The target is the bacterial large ribosomal subunit protein uL24.

Target sequence: MKIKKGDTVHILSGKDRGKQGRVIEARPKDKRVVVENLNMIKRHTRPRPMSSPSRMGQQQLQPGGVIEKAAPIQLSNVMLVCPVCNRPTRVGIEVRDVKSGESSRRVRVCKRDDCREAIDK

Starting minibinder sequence: GEEEEFEEIIEDLFEEVGMALLDHLEKHGDDAFYDEIFARANAAYDNESLAVENLKELLKIIKAA

Predicted complex (target, then binder):
Amino acid sequence: MKIKKGDTVHILSGKDRGKQGRVIEARPKDKRVVVENLNMIKRHTRPRPMSSPSRMGQQQLQPGGVIEKAAPIQLSNVMLVCPVCNRPTRVGIEVRDVKSGESSRRVRVCKRDDCREAIDK
Amino acid sequence: GEEEEFEEIIEDLFEEVGMALLDHLEKHGDDAFYDEIFARANAAYDNESLAVENLKELLKIIKAA
Repeated sequence: MKIKKGDTVHILSGKDRGKQGRVIEARPKDKRVVVENLNMIKRHTRPRPMSSPSRMGQQQLQPGGVIEKAAPIQLSNVMLVCPVCNRPTRVGIEVRDVKSGESSRRVRVCKRDDCREAIDK
Repeated sequence: GEEEEFEEIIEDLFEEVGMALLDHLEKHGDDAFYDEIFARANAAYDNESLAVENLKELLKIIKAA
């Protein structure tokens, strides 16, 4: 999976088409990502006992409510935005030696002809 | 092994189609073309047996337009 936590992605379809956001969770086994503030859904929370009882010994419940949560987005509906050229791009993998010379490592690179810069620095 | 390489090829082609389509949208502003071709690309992506052939065809259509 070429998209990682912390990447910026462009949404290719759906209600958020054309928007961009930062990946806060990658789910390679499900081929989905969670993008900050995008694909927001409403969840109904259930009342829960409070951890701090009242002074009168009454049991307090945290009331149920509606929260907004970023739901996972299919990987096919996002595209990585290159941090160098700031455009959605196809990602390549190159094997590069790091400066320390410890071992070759795989580096993601932008595949746009006018960029081709490393995404992982 | 070979199945994982095939999936990588399909994903690379899908990404190339998406990139070309976004570039076309930026240049021409044709939302209807974008929506049609992306829907066809998703259909091709879901059909593993013909995904490579179909995605390559869509890429040619985008570049010709």

All structures and binding effects here are computed predictions, and experiments might show something different.

## Variant 1: positions 11, 19 and 23

The binder's swaps are E to Y at position 11, M to Q at position 19 and D to E at position 23, all in helix 1. E11 has no steady partner, M19 rests against target M79, T89, R90 and R112, and D23 forms salt bridges with target R87 and R112.

The variant is predicted to impair binding and is dropped. It cannot be placed reliably on the target, so its contacts are unknown. A polar amide may be a poor substitute for the hydrophobic M19, but the other swaps could also be responsible.

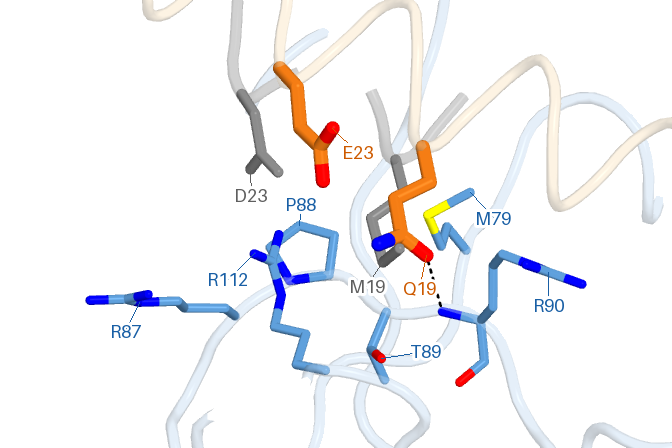
M to Q at position 19 and D to E at position 23 near target M79, R87, R90 and R112, with old side chains gray, new ones orange and target residues blue. These views use one predicted model apiece and draw its polar contacts as dashes; a bond that most other predictions lack is treated as absent in the text.

## Variant 2: position 18

The swap is G to Q at position 18 in helix 1, where the glycine only grazes target M79.

It is predicted to be tolerated, without a gain, and the starting design stays. Q18 reaches target L12 and hydrogen bonds to the backbone of target S76. These contacts may just offset the cost of fitting a long side chain where there was none.

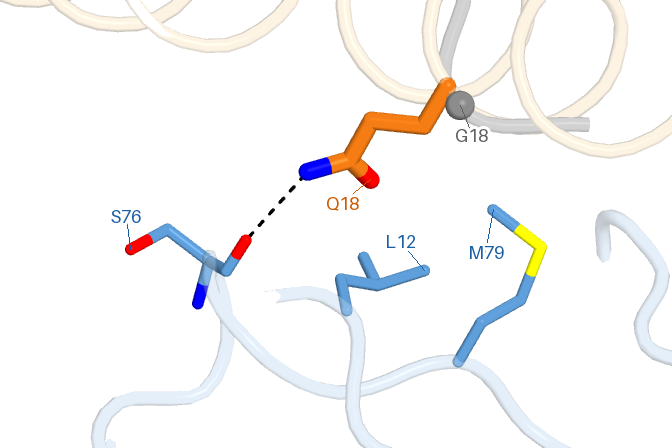
G to Q at position 18, with target L12, S76 and M79.

## Variant 3: positions 14 and 35

This variant pairs F to L at position 14 in helix 1 with D to S at position 35 in helix 2. F14 lies against target S76, and D35 forms a salt bridge with target R17.

Predicted binding is about the same, and neither swap is kept. L14 still covers S76, while S35 hardly reaches R17. Elsewhere, binder D23 loses its salt bridges, but binder E15 gains a hydrogen bond to the backbone of target V91, and binder F38 and N42 engage target N77. The gains and losses plausibly cancel.

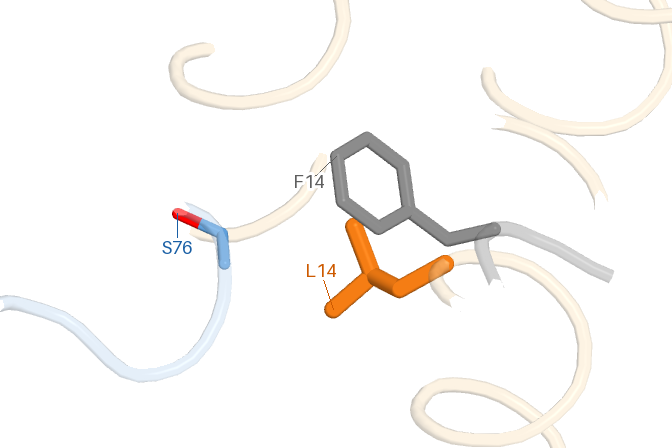
F to L at position 14, with target S76.

## Variant 4: positions 19 and 26

In helix 1, M to Q at position 19 comes with E to Q at position 26. M19 sits on the target patch of M79, T89, R90 and R112, and E26 forms a salt bridge with target R87.

The variant underperforms the starting design in silico, and no dependable bound arrangement emerges. Poorer hydrophobic packing at position 19, the missing charge at position 26, or both could account for this.

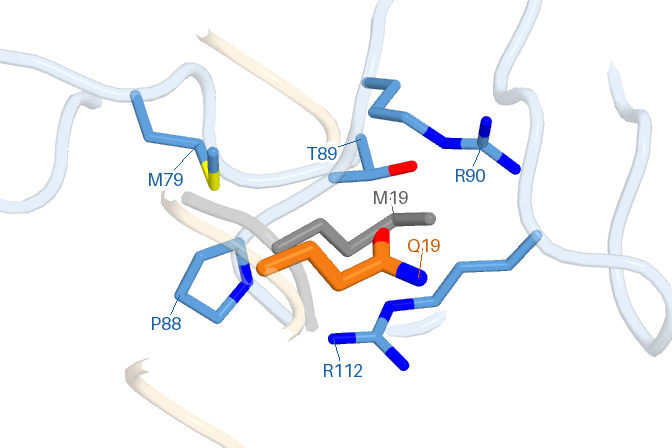
M to Q at position 19, with target M79, T89, R90 and R112.

## Variant 5: position 19

The only swap is M to F at position 19, replacing the methionine that touches target M79, T89, R90 and R112.

It is predicted to be neutral, so the starting design remains. F19 touches the same residues, and binder E15 gains a hydrogen bond to the backbone of target V91, while binder D23 loses its salt bridges. Arginines have nonpolar stems beneath their charged tips, which, together with M79, may let this patch accept either hydrophobic side chain.

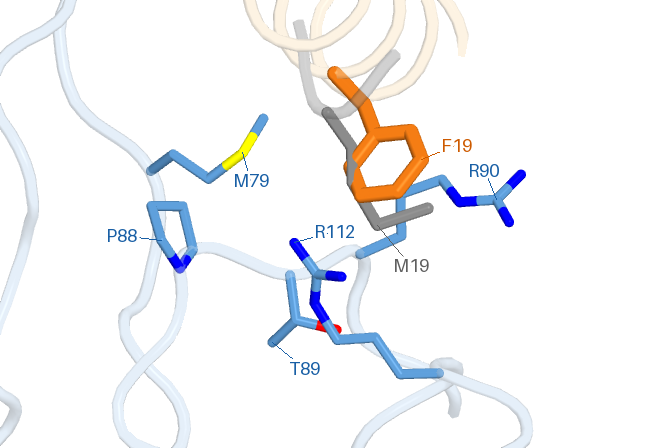
M to F at position 19, with target M79, T89, R90 and R112.

## Variant 6: positions 19, 38 and 45

The swaps are M to H at position 19 and, in helix 2, F to M at position 38 and Y to V at position 45. M19 covers the patch around target M79, F38 leans on target L12 and S13, and Y45 has no lasting contact.

This is expected to be a much weaker binder than the starting design, and its position on the target is unresolved. The more polar histidine and the loss of the F38 ring may weaken packing on both helices, though no swap is isolated.

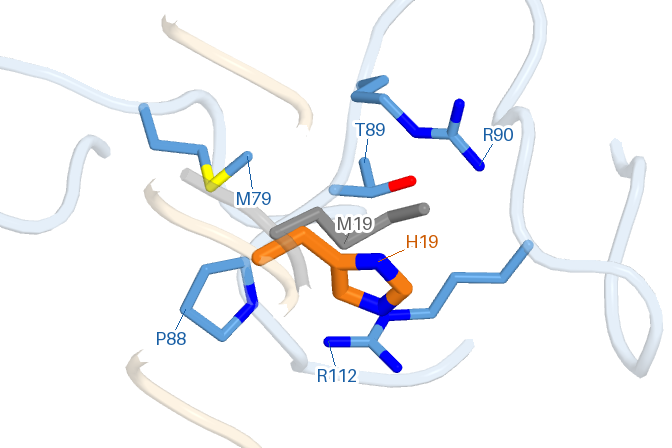
M to H at position 19, with target M79, T89, R90 and R112.

## Variant 7: position 7

The swap is E to M at position 7, early in helix 1, where the glutamate forms a salt bridge with target K31.

Predicted binding hardly changes, and E7 stays. M7 finds no steady partner, which suggests that the salt bridge contributes little, as is common for charge pairs exposed to water.

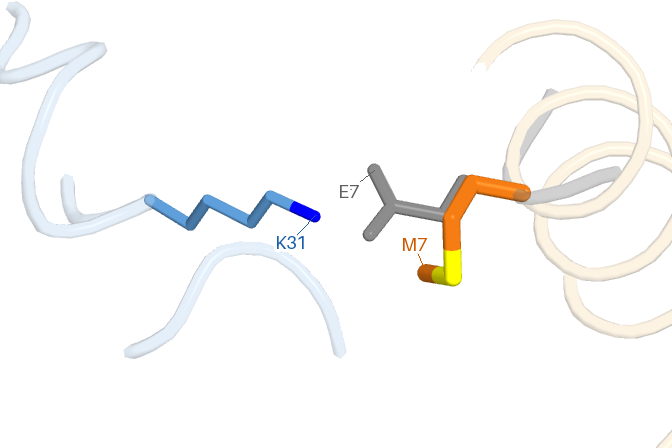
E to M at position 7, with target K31.

## Variant 8: position 22

The swap is L to H at position 22 in helix 1. The leucine nestles among target H10, L12 and P88.

It is predicted to be severely damaging and is discarded. No reliable complex is available to inspect, but this swap alone produces the effect. The site likely needs a nonpolar side chain, and histidine is both more polar than leucine and differently shaped.

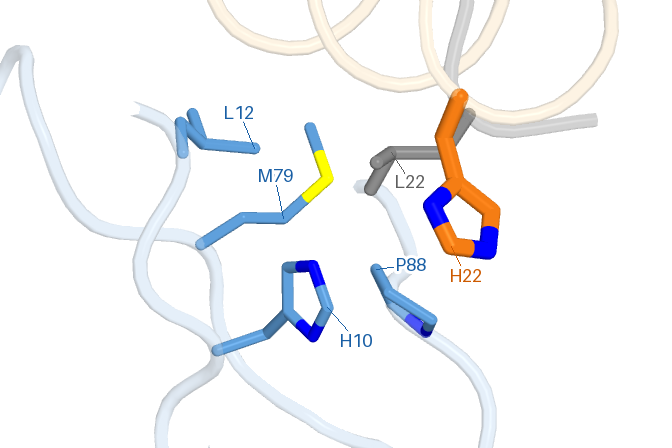
L to H at position 22, with target H10, L12, M79 and P88.

## Variant 9: positions 19 and 23

Here M to K at position 19 joins D to Y at position 23. M19 contacts target M79, T89, R90 and R112, and D23 pairs with target R87 and R112.

The combination is predicted to destabilize the complex greatly, leaving the starting design in place. The variant has no trustworthy binding mode. Adding a positive charge and removing a negative one beside the target's arginines is probably unfavorable, although each swap's share is unknown.

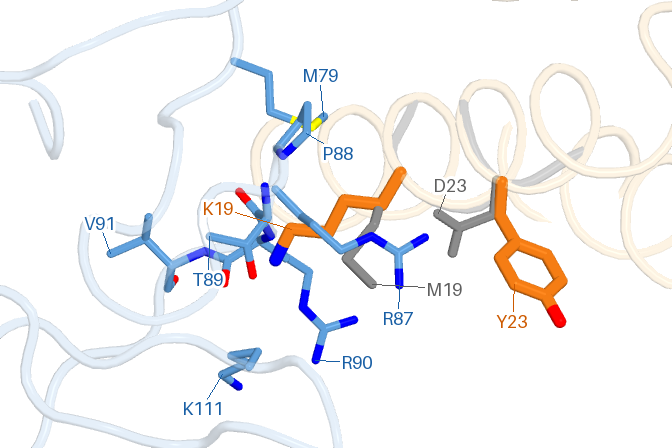
M to K at position 19 and D to Y at position 23, laid onto the earlier design's pose, with target M79, R87, R90 and K111.

## Variant 10: positions 15, 19 and 41

The swaps are E to Q at position 15, M to F at position 19 and A to I at position 41. In helix 1, E15 forms a salt bridge with target K2 and lies along target R90, while M19 covers the M79 patch. A41, in helix 2, has no steady contact.

The variant is predicted to improve binding and becomes the best design so far, carrying all three swaps forward. Q15 keeps R90 and trades the salt bridge for a hydrogen bond to the backbone of target V91. F19 rests on target M79, R90 and R112, and I41 brushes target S76. Binder E11 now meets target M1 and K2, while binder D23 loses its salt bridges. Since F19 alone is neutral, the gain probably involves Q15, I41 or the combination.

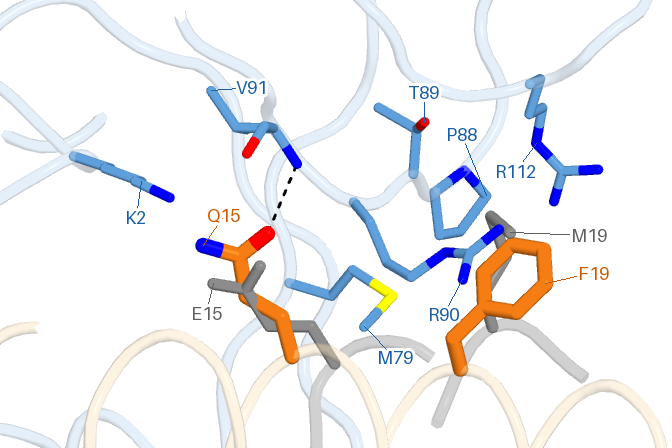
M to F at position 19 and E to Q at position 15, with target K2, M79, R90, V91 and R112.

## Variant 11: position 48

The swap is E to P at position 48, in a binder loop, where the glutamate makes no steady target contact.

It outperforms the best design so far in silico and is kept. P48 also has no steady partner. Binder F38 gains contact with target N77, while binder L22 leaves target L12 and binder N42 loses hydrogen bonds to target S13 and N77. These contacts do not explain the gain, though proline may stiffen the loop in a useful shape.

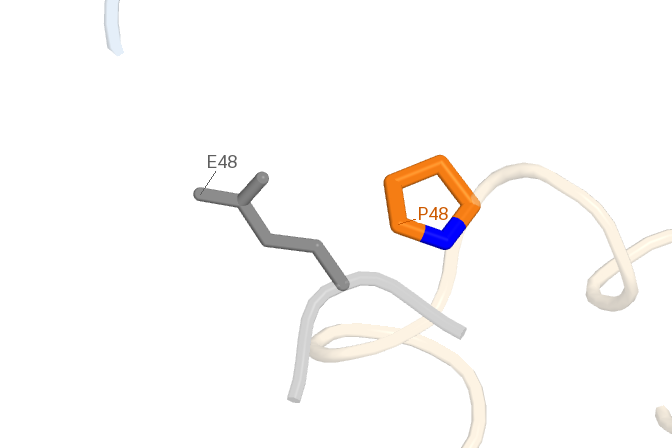
E to P at position 48, with the old binder laid onto the new pose and no target residue close enough to draw.

## Variant 12: positions 15, 16 and 25

Helix 1 receives Q to Y at position 15, E to S at position 16 and L to E at position 25. Q15 touches target R90 and bonds to the V91 backbone, E16 forms salt bridges with target R90 and K111, and L25 skims target R17.

The result is expected to be a weaker binder and is set aside. Y15 lies against target K2 and I3, S16 hydrogen bonds to R90, and E25 forms a salt bridge with R17. Binder F19 loses target M79. The new contacts apparently fail to repay what is lost around R90.

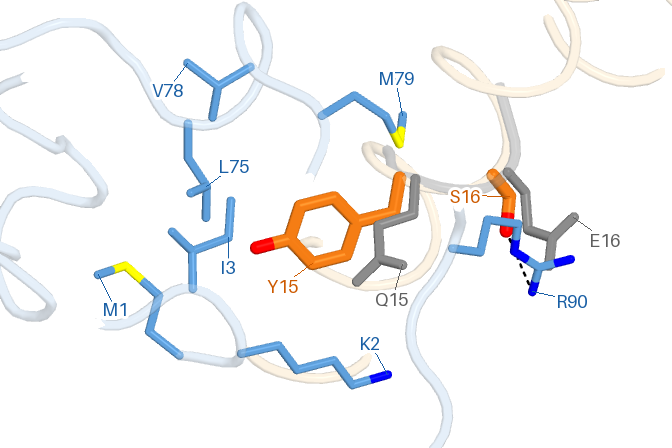
Q to Y at position 15 and E to S at position 16, with target K2, I3, M79 and R90.

## Variant 13: positions 31 and 45

The swaps, both in helix 2, are D to E at position 31 and Y to R at position 45. D31 forms a salt bridge with target R17. Y45 by now lies against target K31, Q74 and S76 and hydrogen bonds to the backbone of target D30 and K31.

The pair is predicted to be advantageous, and both swaps are carried forward. E31 keeps the R17 bridge, while R45 rests on Q74 and hydrogen bonds to S76. The longer acid may reach R17 more comfortably, or the flexible arginine may suit this polar surface, but their effects cannot be separated.

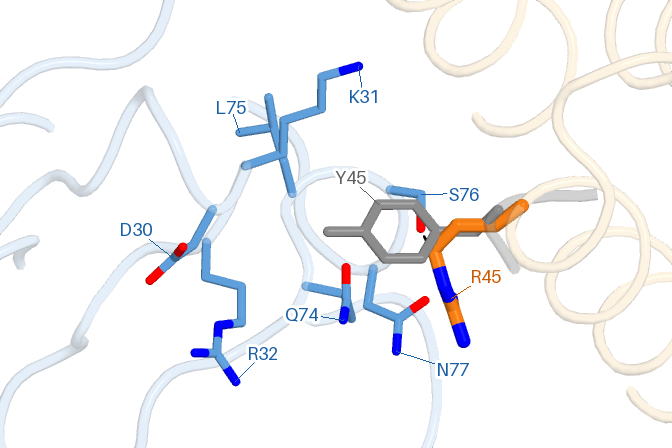
Y to R at position 45, with target D30, K31, Q74 and S76.

## Variant 14: positions 9, 42 and 45

The swaps are I to L at position 9 in helix 1, and N to P at position 42 and R to Y at position 45 in helix 2. I9 has no steady contact, N42 lightly touches target S13 and N77, and R45 engages target Q74 and S76.

The variant is predicted to impair binding sharply and is dropped. L9 and P42 make no lasting contact, and Y45 hydrogen bonds to target K31 instead of S76. Proline lacks a backbone amide hydrogen and may distort helix 2, though losing R45 could also matter.

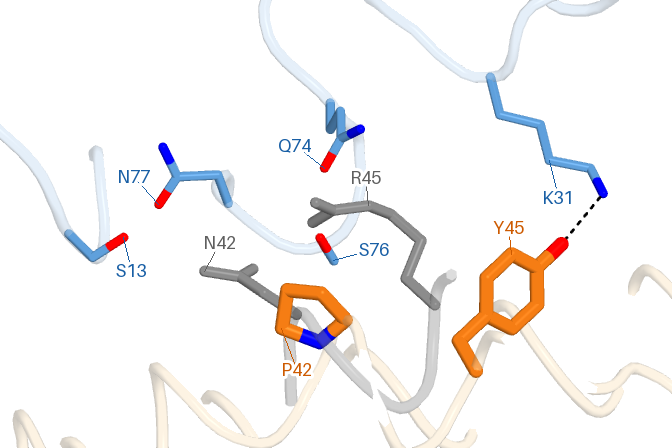
R to Y at position 45 and N to P at position 42, with target S13, K31, Q74, S76 and N77.

## Variant 15: positions 18, 35 and 42

This variant combines G to Q at position 18, D to T at position 35 and N to P at position 42. G18 grazes target L12 and M79, D35 pairs with target R17, and N42 brushes target S13 and N77.

It underperforms the best design so far by a wide margin in silico. Q18 meets L12 and bonds to the backbone of target S76, T35 scarcely reaches R17, and P42 has no steady partner. Binder E11 loses target L75 and its bond to the K2 backbone. Crowding, a lost salt bridge and a disturbed helix are all possible causes.

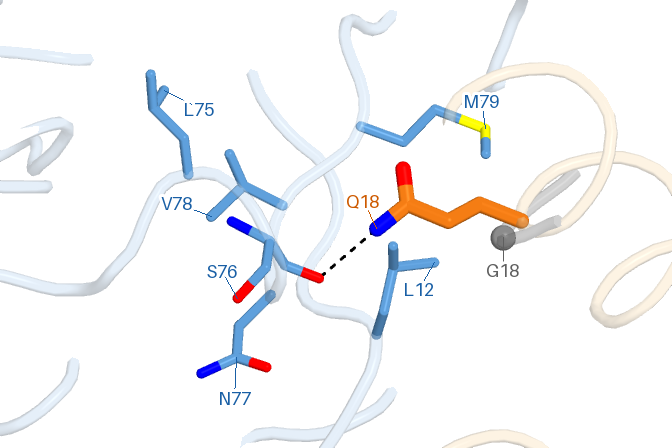
G to Q at position 18, with target L12, L75, S76 and M79.

## Variant 16: position 53

The swap is E to A at position 53 in helix 3, where the glutamate has no steady target contact.

It is predicted to be tolerated but brings no gain and is not kept. A53 makes no steady contact either, so this position probably matters little to the interface.

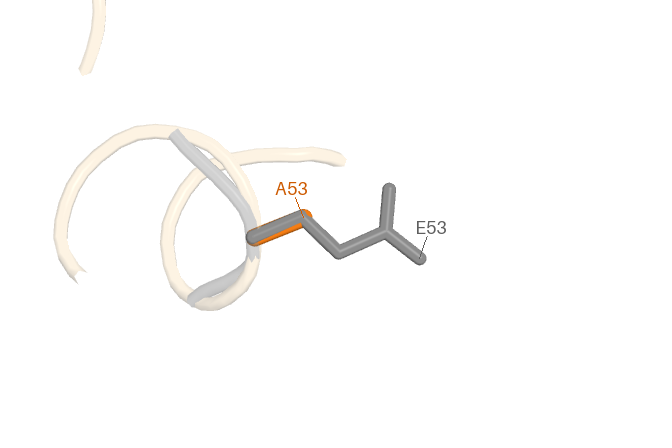
E to A at position 53, with no target residue close enough to draw.

## Variant 17: position 18

G to Q at position 18 is now made alone on the best design so far, where the glycine just reaches target L12 and M79.

The swap is predicted to destabilize the complex strongly, and G18 stays. Q18 presses on target L12 and S76 and bonds to the S76 backbone, much as in the neutral variant 2, so the contacts do not explain the drop. The intervening swaps may have left less room for a large side chain.

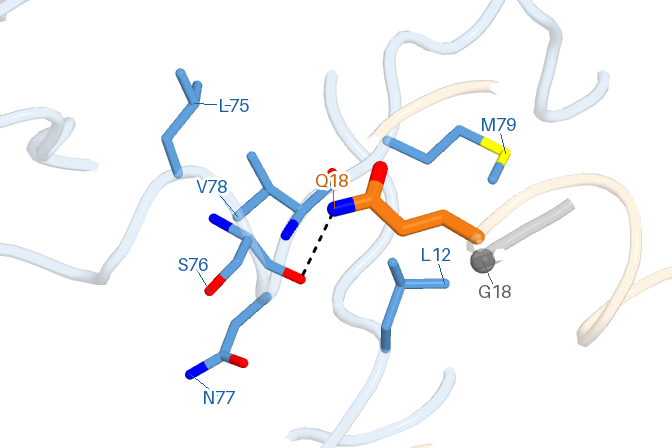
G to Q at position 18, with target L12, S76, N77 and M79.

## The resulting design

The best design overall is variant 13, which is expected to be a far stronger binder than the start. It carries E to Q at position 15, M to F at position 19, D to E at position 31, A to I at position 41, Y to R at position 45 and E to P at position 48.

Final sequence: GEEEEFEEIIEDLFQEVGFALLDHLEKHGDEAFYDEIFARINAARDNPSLAVENLKELLKIIKAA

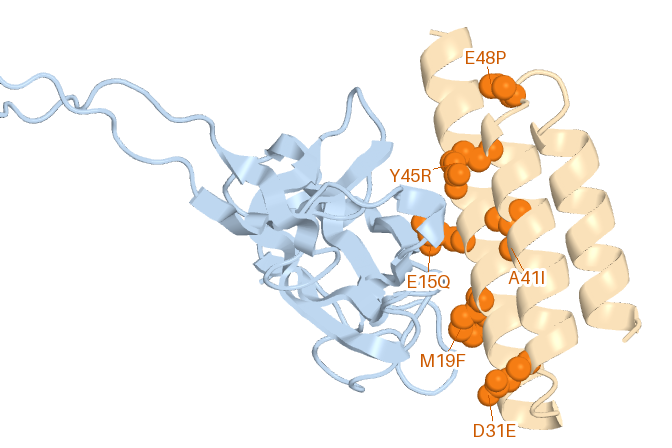
The whole final complex, with the target pale blue, the binder pale orange and side chains that differ from the start as orange spheres.

## What the predictions favor

On binder helix 1, the predictions favor hydrophobic side chains at the center: F or M at position 19 against target M79, T89, R90 and R112, and L at position 22 against target P88. Polar contacts lie alongside. Binder Q15 bonds to the backbone of target V91, binder E16 pairs with target R90 and K111, and binder E11 and D12 engage target K2.

On helix 2, the favored design has acids at positions 31 and 35 facing target R17, aromatic Y34 and F38 over target L12, and R45 beside target Q74 and S76. None of these is tested alone. Proline at loop position 48 is the only swap predicted to help by itself, while positions 7 and 53 appear permissive.

The predictions argue against histidine at position 22 and, once the other swaps are in place, glutamine instead of glycine at position 18, despite its added contacts. Polar or positive residues at position 19 and proline within helix 2 at position 42 also look best avoided, although that evidence comes only from combined swaps.